# Substitutions in a minibinder against a bacterial alpha/beta fold hydrolase

The target was a bacterial alpha/beta fold hydrolase, possibly a single domain of the full protein.

Target sequence: MTETIPPGTRFARLPSPFHFKRGGSLSGAVLAYETWGELSPSGDNAILILPGLSPNAHAAANAGNPEPGWWEAMLGPGKPIDTNRWFVVCVNPLGSCKGSTGAASVNPDTGRAYRLDFPDLSIEDGARAAREVLRELGIERLACVIGNSMGGMGALAFLLLHPGLARSHIQVSGSPQALPFSIAI

Starting minibinder, 63 residues: SIYIKHVDFDKYIVRVFDENGKLLDEFKIKPNVLAPLMIEGGKVKVYLYDVKKDTITVREVKQ

Structure prediction before any mutation:
């Protein structure tokens, strides 16, 4: 099966081995992610978007990939999540496809795809993995963690596991269009 | 319908907005409270889960 990596995808390496809460581990695992904007010198303008299992990391067009994303109306220059102000990171969840390590990935210990050997992924494992993307980018604190209806449980688990890491949280319930996020942030 | 819930973890304030940005509810929470928003039977509810006490109270958002 040919794995398709979207243009502009960046990768963060997870600690190896990466141990799962329910047992098992991954060797050489990675998370795919994308970014928009620039991290400020003070590092105080970072926003993390945690999508569900679908959609993926390509939330909007960016310098590396000009195709529209799944949240194009909300994210970009001058849009409700304004990339002129904010450094935005969107993570492709652990266990999914399109670059993040998942069941279709090659297990480096065997040379074959994990398939059913992929460990039982917990929401906590996903949140731990997402934290590693922030470490790779040098992000020590978040202005906001955003979860839509597809990613709401992941965002809650992230907040639970990383108390004090984010100054705010936004939950969007429903299928968002262009929303007045500037009121909340 | 679409609702936006914002939590400020420095001031411990929750705000709930409709899709047009109208403020529907605003209230304070204690530290260690997660406040997920759920829509149940057309009603908008915020579940106030205190993670240290392992207790839940439910707040219905006025529309």
């Amino acid at each position: 099966m040919t794995e398709t990596i979207p243009p502009g995808t960046r990768f963060a390496r997870l600690p190896s081995p990466f141990h799962f809460k329910r047992g098992g581990s991954l060797s050489g695992a990675v998370l795919a992610y994308e970014t928009w904007g620039e991290l400020s010198p003070s590092g105080d303008n970072a926003i993390l978007i945690l999508p569900g299992l679908s959609p993926n990391a390509h939330a909007a067009a960016n310098a590396g990939n000009p195709e529209p994303g799944w949240w194009e109306a909300m994210l970009g220059p001058g849009k409700p999540i304004d990339t002129n102000r904010w450094f935005v990171v969107c993570v492709n969840p652990l266990g999914s496809c399109k670059g993040s390590t998942g069941a279709a990935s090659v297990n480096p210990d065997t040379g074959r795809a994990y398939r059913l050997d992929f460990p039982d992924l917990s929401i906590e494992d996903g949140a731990r993995a997402a934290r590693e993307v922030l470490r790779e980018l040098g992000i020590e604190r978040l202005a906001c963690v955003i979860g839509n209806s597809m990613g709401g449980m992941g965002a809650l688990a992230f907040l639970l596991l990383h108390p004090g890491l984010a100054r705010s949280h936004i939950q969007v319930s429903g299928s968002p269009q262009a929303l007045p996020f500037s009121i909340a942030i | 319908s679409i609702y936006i819930k914002h939590v400020d973890f420095d001031k411990y304030i929750v705000r709930v907005f409709d899709e047009n940005g109208k403020l529907l509810d605003e209230f304070k929470i204690k530290p260690n409270v997660l406040a997920p928003l759920m829509i149940e039977g057309g009603k908008v509810k915020v579940y106030l889960y205190d993670v240290k006490k392992d207790t839940i109270t439910v707040r219905e958002v006025k529309q």

The site comprised a target strand from Ser168 to Val172, its flanking loops, and helical residues including Gly152, Met153, Leu156, Leu159, Leu160 and Ala184. Below, residues numbered above 63 belong to the target and the rest to the binder.

All structures were computed, as was every judgment of whether binding rose, fell or held, and nothing was measured. Each design was compared with the parent sequence, the best one so far.

## 1. Glu19 to Met

The binder's loop residue Glu19 only grazed the target's Leu179. With Met there, the design was predicted to bind worse. Met19 brushed Pro180 instead, and Ile2 gained a contact with Gln177. These small shifts did not explain the decline, and the parent stayed.

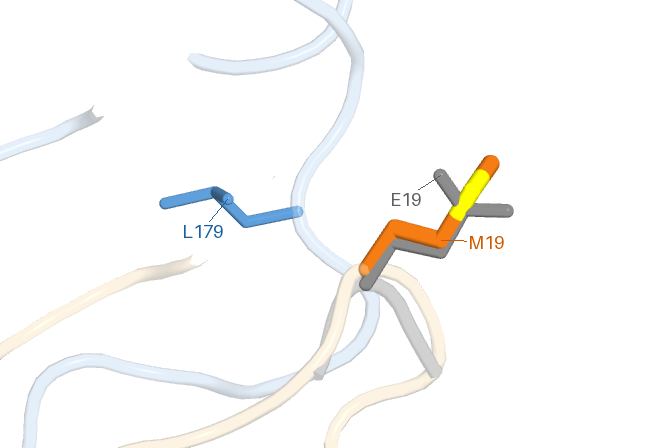
Glu19 to Met beside the target's Leu179, with the old side chain gray, the new one orange and target residues blue. Here and below, any dashes link polar atoms that lie close in one sampled model; the text goes by what most predictions agree on, which may be fewer bonds.

## 2. Ser1 to Leu and His6 to Trp

Ser1 lay lightly against Ser173 and Gly174. His6, in the binder's first strand, packed on Ser168, Ile170 and Ala184 and hydrogen-bonded to the Ala184 backbone.

The pair was predicted to impair binding and was dropped. Leu1 gained a backbone hydrogen bond with Ser175, but Trp6 kept only the Ile170 contact. The larger ring may have fitted poorly, though neither substitution was tested alone.

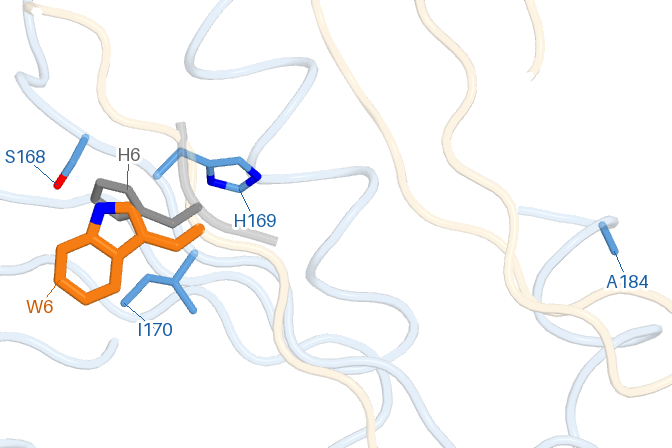
His6 to Trp, with the target's Ser168, His169, Ile170 and Ala184.

## 3. Val7 to Tyr and Leu34 to Gln

Val7 paired backbone to backbone with His169, while Leu34, in the binder's fourth strand, rested on Leu160. By the model, this design was far less likely to bind, and it was discarded. No reliable complex emerged. Polar Gln may have suited the target's leucine surface badly, or Tyr may have crowded the strand pairing.

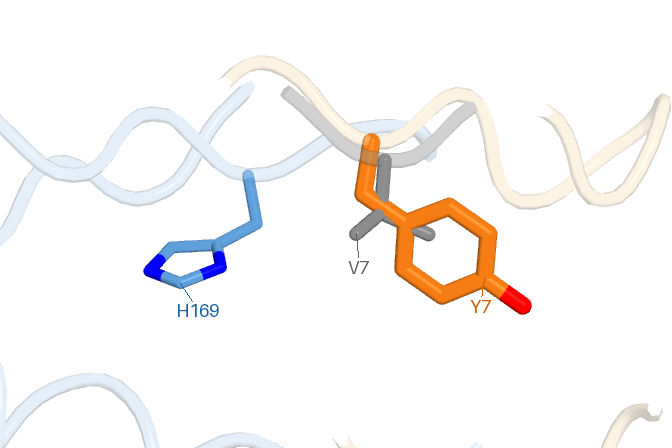
Val7 to Tyr, next to the target's His169.

## 4. Ile2 to Thr and Lys5 to Tyr

Ile2, in the N-terminal loop, packed on Gly174. Lys5 lay against Gln171, making both a backbone hydrogen bond and an additional one to it.

Binding was predicted to be much worse, so the parent remained. Thr2 only skimmed Val172, Ser173 and Ser175. Tyr5 packed on His169 and Gln171 and kept just the backbone bond, while Leu34 reached Leu156. Looser packing at position 2 or the bulky ring at position 5 could have been responsible.

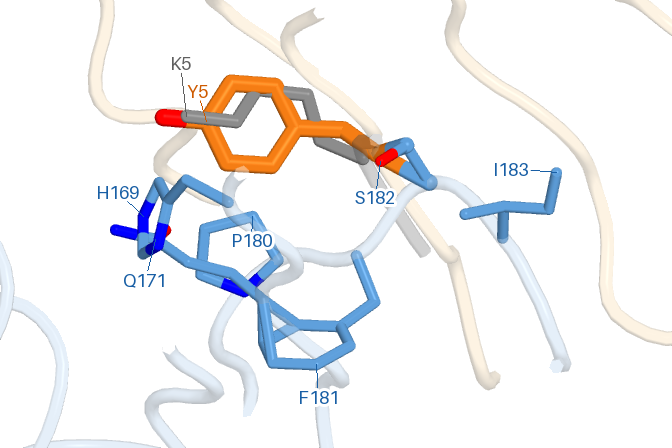
Lys5 to Tyr, with the target's His169, Gln171 and Pro180 through Ile183.

## 5. Ile2 to Lys

This substitution replaced only Ile2, the binder residue resting on Gly174. Predicted binding was essentially unchanged, and Ile was retained. Lys2 packed on Ser175, Asp10 formed a salt bridge with Arg167, and Leu34 met Leu159. The loop position was perhaps open enough to accommodate a charged tip.

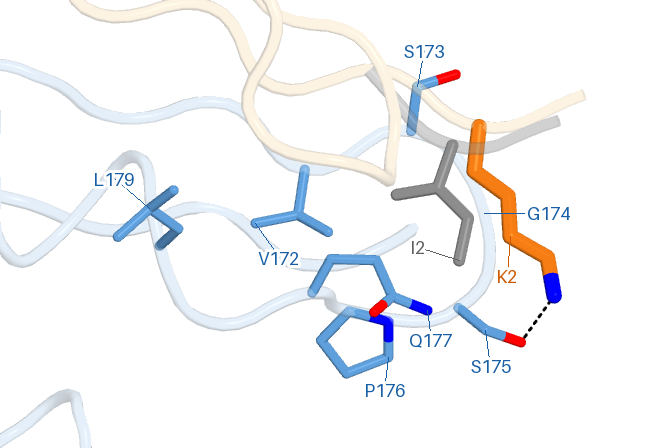
Ile2 to Lys, beside the target's Val172 through Gln177 and Leu179.

## 6. Ile4 to Arg and Phe9 to Leu

Ile4, in the first strand, packed on Leu179 and Phe181. Phe9, in the following loop, contacted Leu159, Arg167, Ser168 and His169 and made a backbone hydrogen bond with Arg167.

Together the substitutions were predicted to impair binding severely and were rejected. The model found no dependable placement. Arg brought charge to a hydrophobic patch and Leu removed an aromatic ring, and either could have mattered.

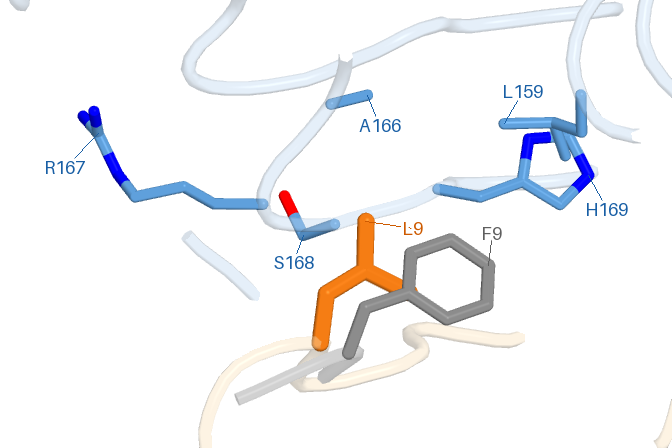
Phe9 to Leu, overlaid on the earlier design's pose, with the target's Leu159 and Ala166 through His169.

## 7. Phe9 to Asp and Pro36 to Glu

Phe9 lay between Leu159 and the start of the target strand, and Pro36, in the fourth strand, sat on Leu156. The design was predicted to bind far worse and was not kept. Its position on the target was uncertain. Both substitutions put carboxylates where nonpolar side chains had met leucines, a plausible penalty because charges are costly to bury.

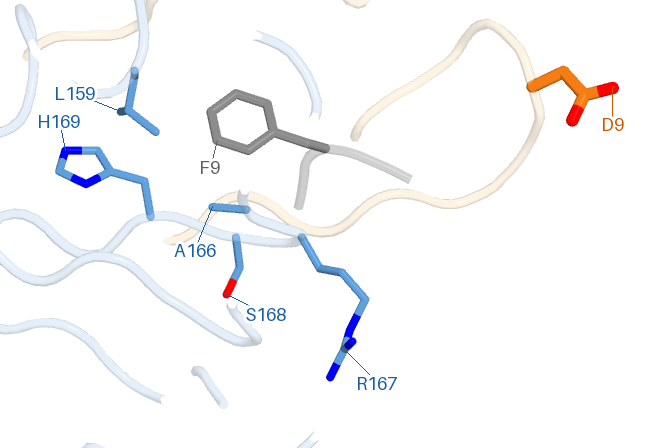
Phe9 to Asp, superimposed on the earlier design's pose, near the target's Leu159 and Ala166 through His169.

## 8. Ser1 to Ala and Ile39 to Leu

Ser1 had faint contact with Ser173 and Gly174, and Ile39, in the fourth strand, with Ser173. The pair was predicted to leave binding about the same, and the parent stood. Ala1 still grazed Ser173, while Leu39 packed against it more closely. These peripheral positions seemed to tolerate conservative changes.

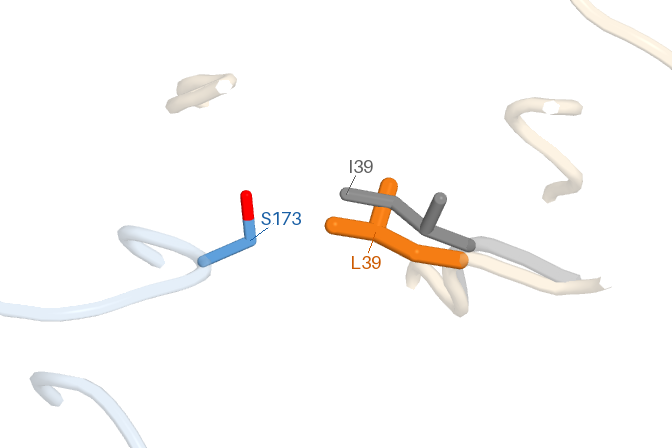
Ile39 to Leu, alongside the target's Ser173.

## 9. Tyr3 to His

Tyr3, in the first strand, made a backbone hydrogen bond with Ser173. His made the design much less likely to bind, by the model, and was set aside. The bond survived and Ile4 gained Pro176, so the contacts gave no explanation. A smaller, more polar ring may have supported the binder's strand less well.

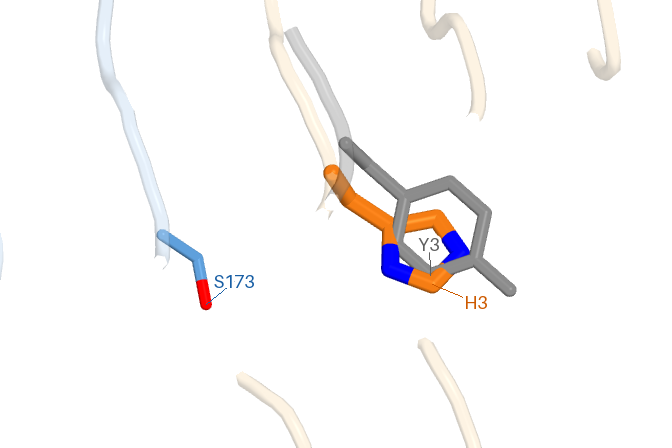
Tyr3 to His, opposite the target's Ser173.

## 10. Ile4 to Pro

Ile4 sat on Leu179 and Phe181, between binder residues whose backbones bonded to the target. Pro was predicted to impair binding greatly, and Ile stayed. No convincing complex formed in the model. Proline lacks an amide hydrogen and restricts the backbone, so it probably distorted the strand besides reducing hydrophobic packing.

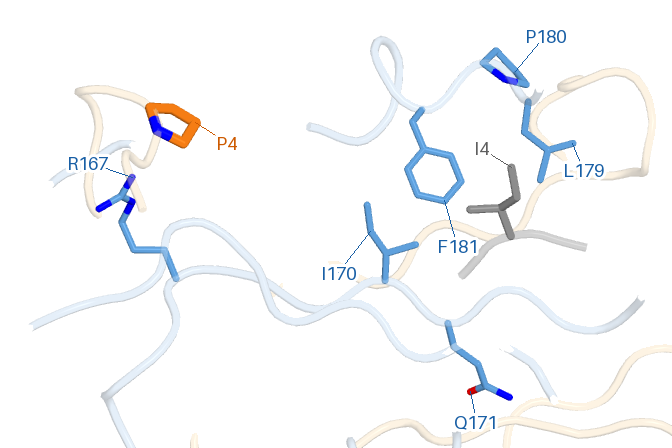
Ile4 to Pro, laid onto the earlier design's pose, with the target's Arg167, Ile170, Gln171, Leu179, Pro180 and Phe181.

## 11. Phe9 to Val

The binder's Phe9 spanned Leu159, Arg167, Ser168 and His169. With Val, the design was predicted to bind worse and was not adopted. Val9 preserved the Arg167 backbone bond and most of the packing but missed His169. This isolated substitution suggested that the ring's reach mattered as well as its hydrophobicity.

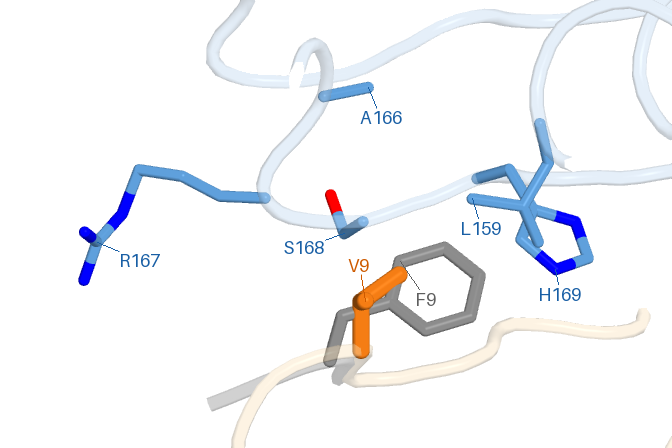
Phe9 to Val, with the target's Leu159 and Ala166 through His169.

## 12. Tyr3 to Phe and Lys5 to Met

Tyr3 was paired with Ser173 through its backbone. Lys5 was paired with Gln171, which it also packed against and held by a further hydrogen bond.

The substitutions were predicted to improve binding, and this design became the parent sequence. Both backbone bonds persisted, Met5 gave up the other Gln171 contacts, and Leu34 gained Leu159. Removing a hydroxyl and a charge may have made the strand easier to bury, while keeping a six-membered ring at position 3 and a slender chain at position 5. Neither substitution could be credited separately.

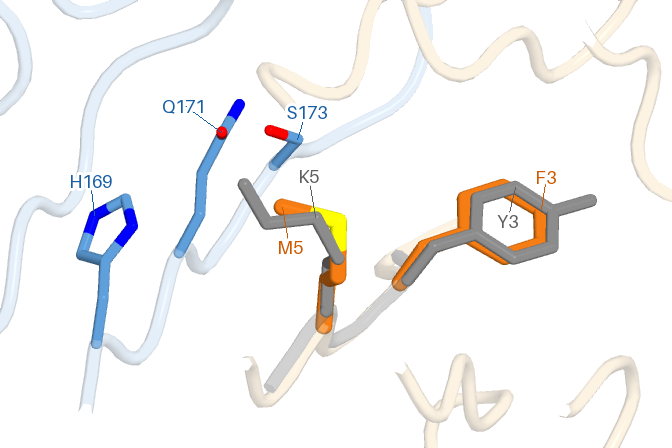
Lys5 to Met and Tyr3 to Phe, facing the target's His169, Gln171 and Ser173.

## 13. His6 to Leu

In the new parent, His6 packed on Ser168 and Ile170. Leu was predicted to bind far worse, so His was kept. Leu6 contacted Ile170 and Ala184, Val7 gained packing on His169, and Leu34 lost Leu159. Like Trp earlier, Leu missed Ser168, suggesting that a compact polar ring suited this partly polar spot.

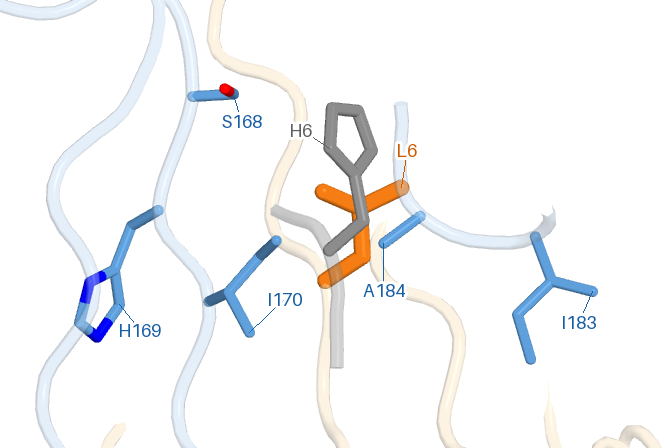
His6 to Leu, among the target's Ser168, His169, Ile170, Ile183 and Ala184.

## 14. Ile2 to Asp and Met38 to His

Ile2 in this parent only brushed Val172, Ser173 and Gly174, and Met38, in the fourth strand, had no persistent target contact. By the model, the design was less likely to bind, and the parent was unchanged. Asp2 packed on Gly174, while His38 also lacked a stable contact. The interface did not account for the decline, which could have come from either position.

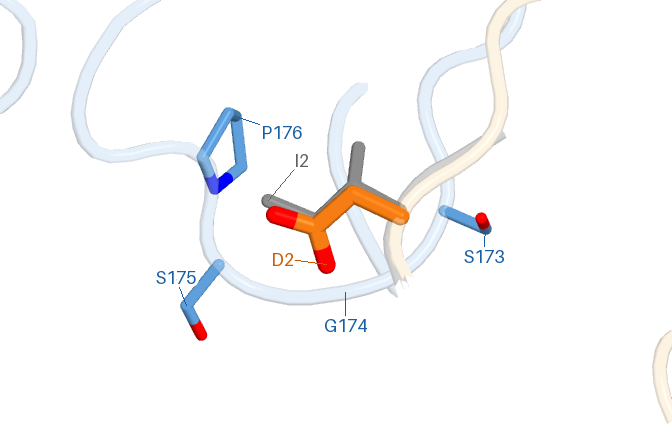
Ile2 to Asp, with the old binder laid onto the new pose, near the target's Ser173 through Pro176.

## 15. Pro36 to Met

The binder's Pro36 rested on Leu156 in the target's helix. Met was predicted to bind better and joined Phe3 and Met5 in the parent sequence.

Met36 reached Gly152 and Met153, Leu34 took up contact with Leu156, and Leu37 packed on Gln171. The long nonpolar chain probably filled space left beside the glycine, where Glu would have brought a charge. Removing proline may also have regularized the fourth strand.

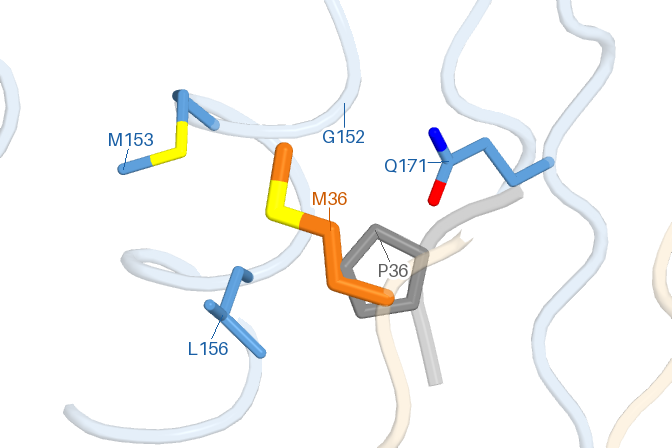
Pro36 to Met, with the target's Gly152, Met153, Leu156 and Gln171.

## 16. Ile2 to Met

Ile2 now packed on Gly174 and Leu179. Met was predicted to impair binding and was not carried forward. Met2 stretched along Gly174, Ser175, Pro176 and Gln177 but left Leu179. Met5 gained packing on Gln171 as Leu37 lost it. In this parent, wider loop contact apparently did not make up for the lost packing.

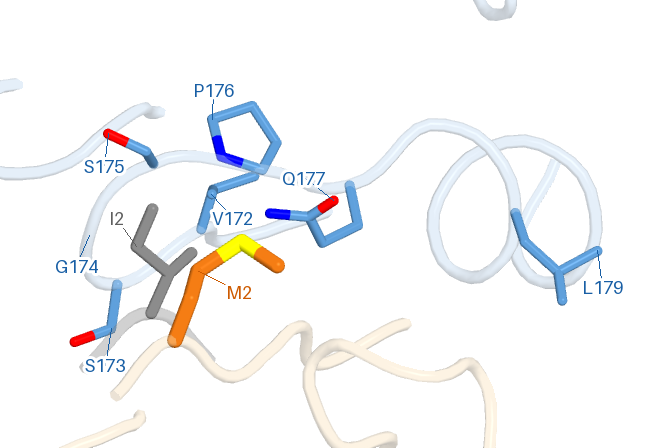
Ile2 to Met, along the target's Val172 through Gln177 and Leu179.

## What the predictions favored

The best sequence was design 15, carrying Tyr3 to Phe, Lys5 to Met and Pro36 to Met. It was predicted to bind far better than the start, with a confidently modelled interface.

Final sequence: SIFIMHVDFDKYIVRVFDENGKLLDEFKIKPNVLAMLMIEGGKVKVYLYDVKKDTITVREVKQ

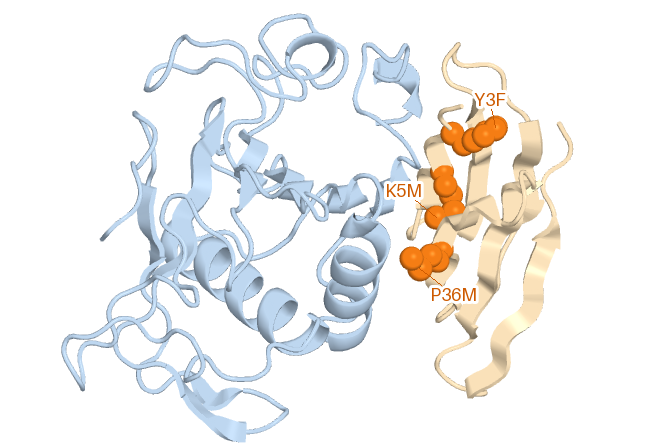
The final complex, with the target pale blue, the binder pale orange and side chains that differ from the start as orange spheres.

The predictions favored an unbroken binder strand along the target's, with the backbones of Phe3, Met5, Val7 and Phe9 bonded to Ser173, Gln171, His169 and Arg167, respectively. The preferred side chains were hydrophobic Ile2 and Ile4 against Leu179, compact polar His6 by Ser168, Ile170 and Ala184, and aromatic Phe9 reaching from Leu159 to His169. Phe3 and Met5 were favored as a pair.

On the target's helix, the model preferred hydrophobic cover: Met36 over Gly152 and Met153, Leu34 across Leu156, Leu159 and Leu160, and Tyr49 and Val51 on Leu160. Leu37 added a backbone hydrogen bond to Gln171.

The clearest things to avoid, by the predictions, were His at position 3, Pro at 4, Leu at 6 and, less severely, Val at 9, Met at 19 and Met at 2. Charged or polar replacements at 4, 9, 34 and 36 also appeared unfavorable, although they were tested only in pairs.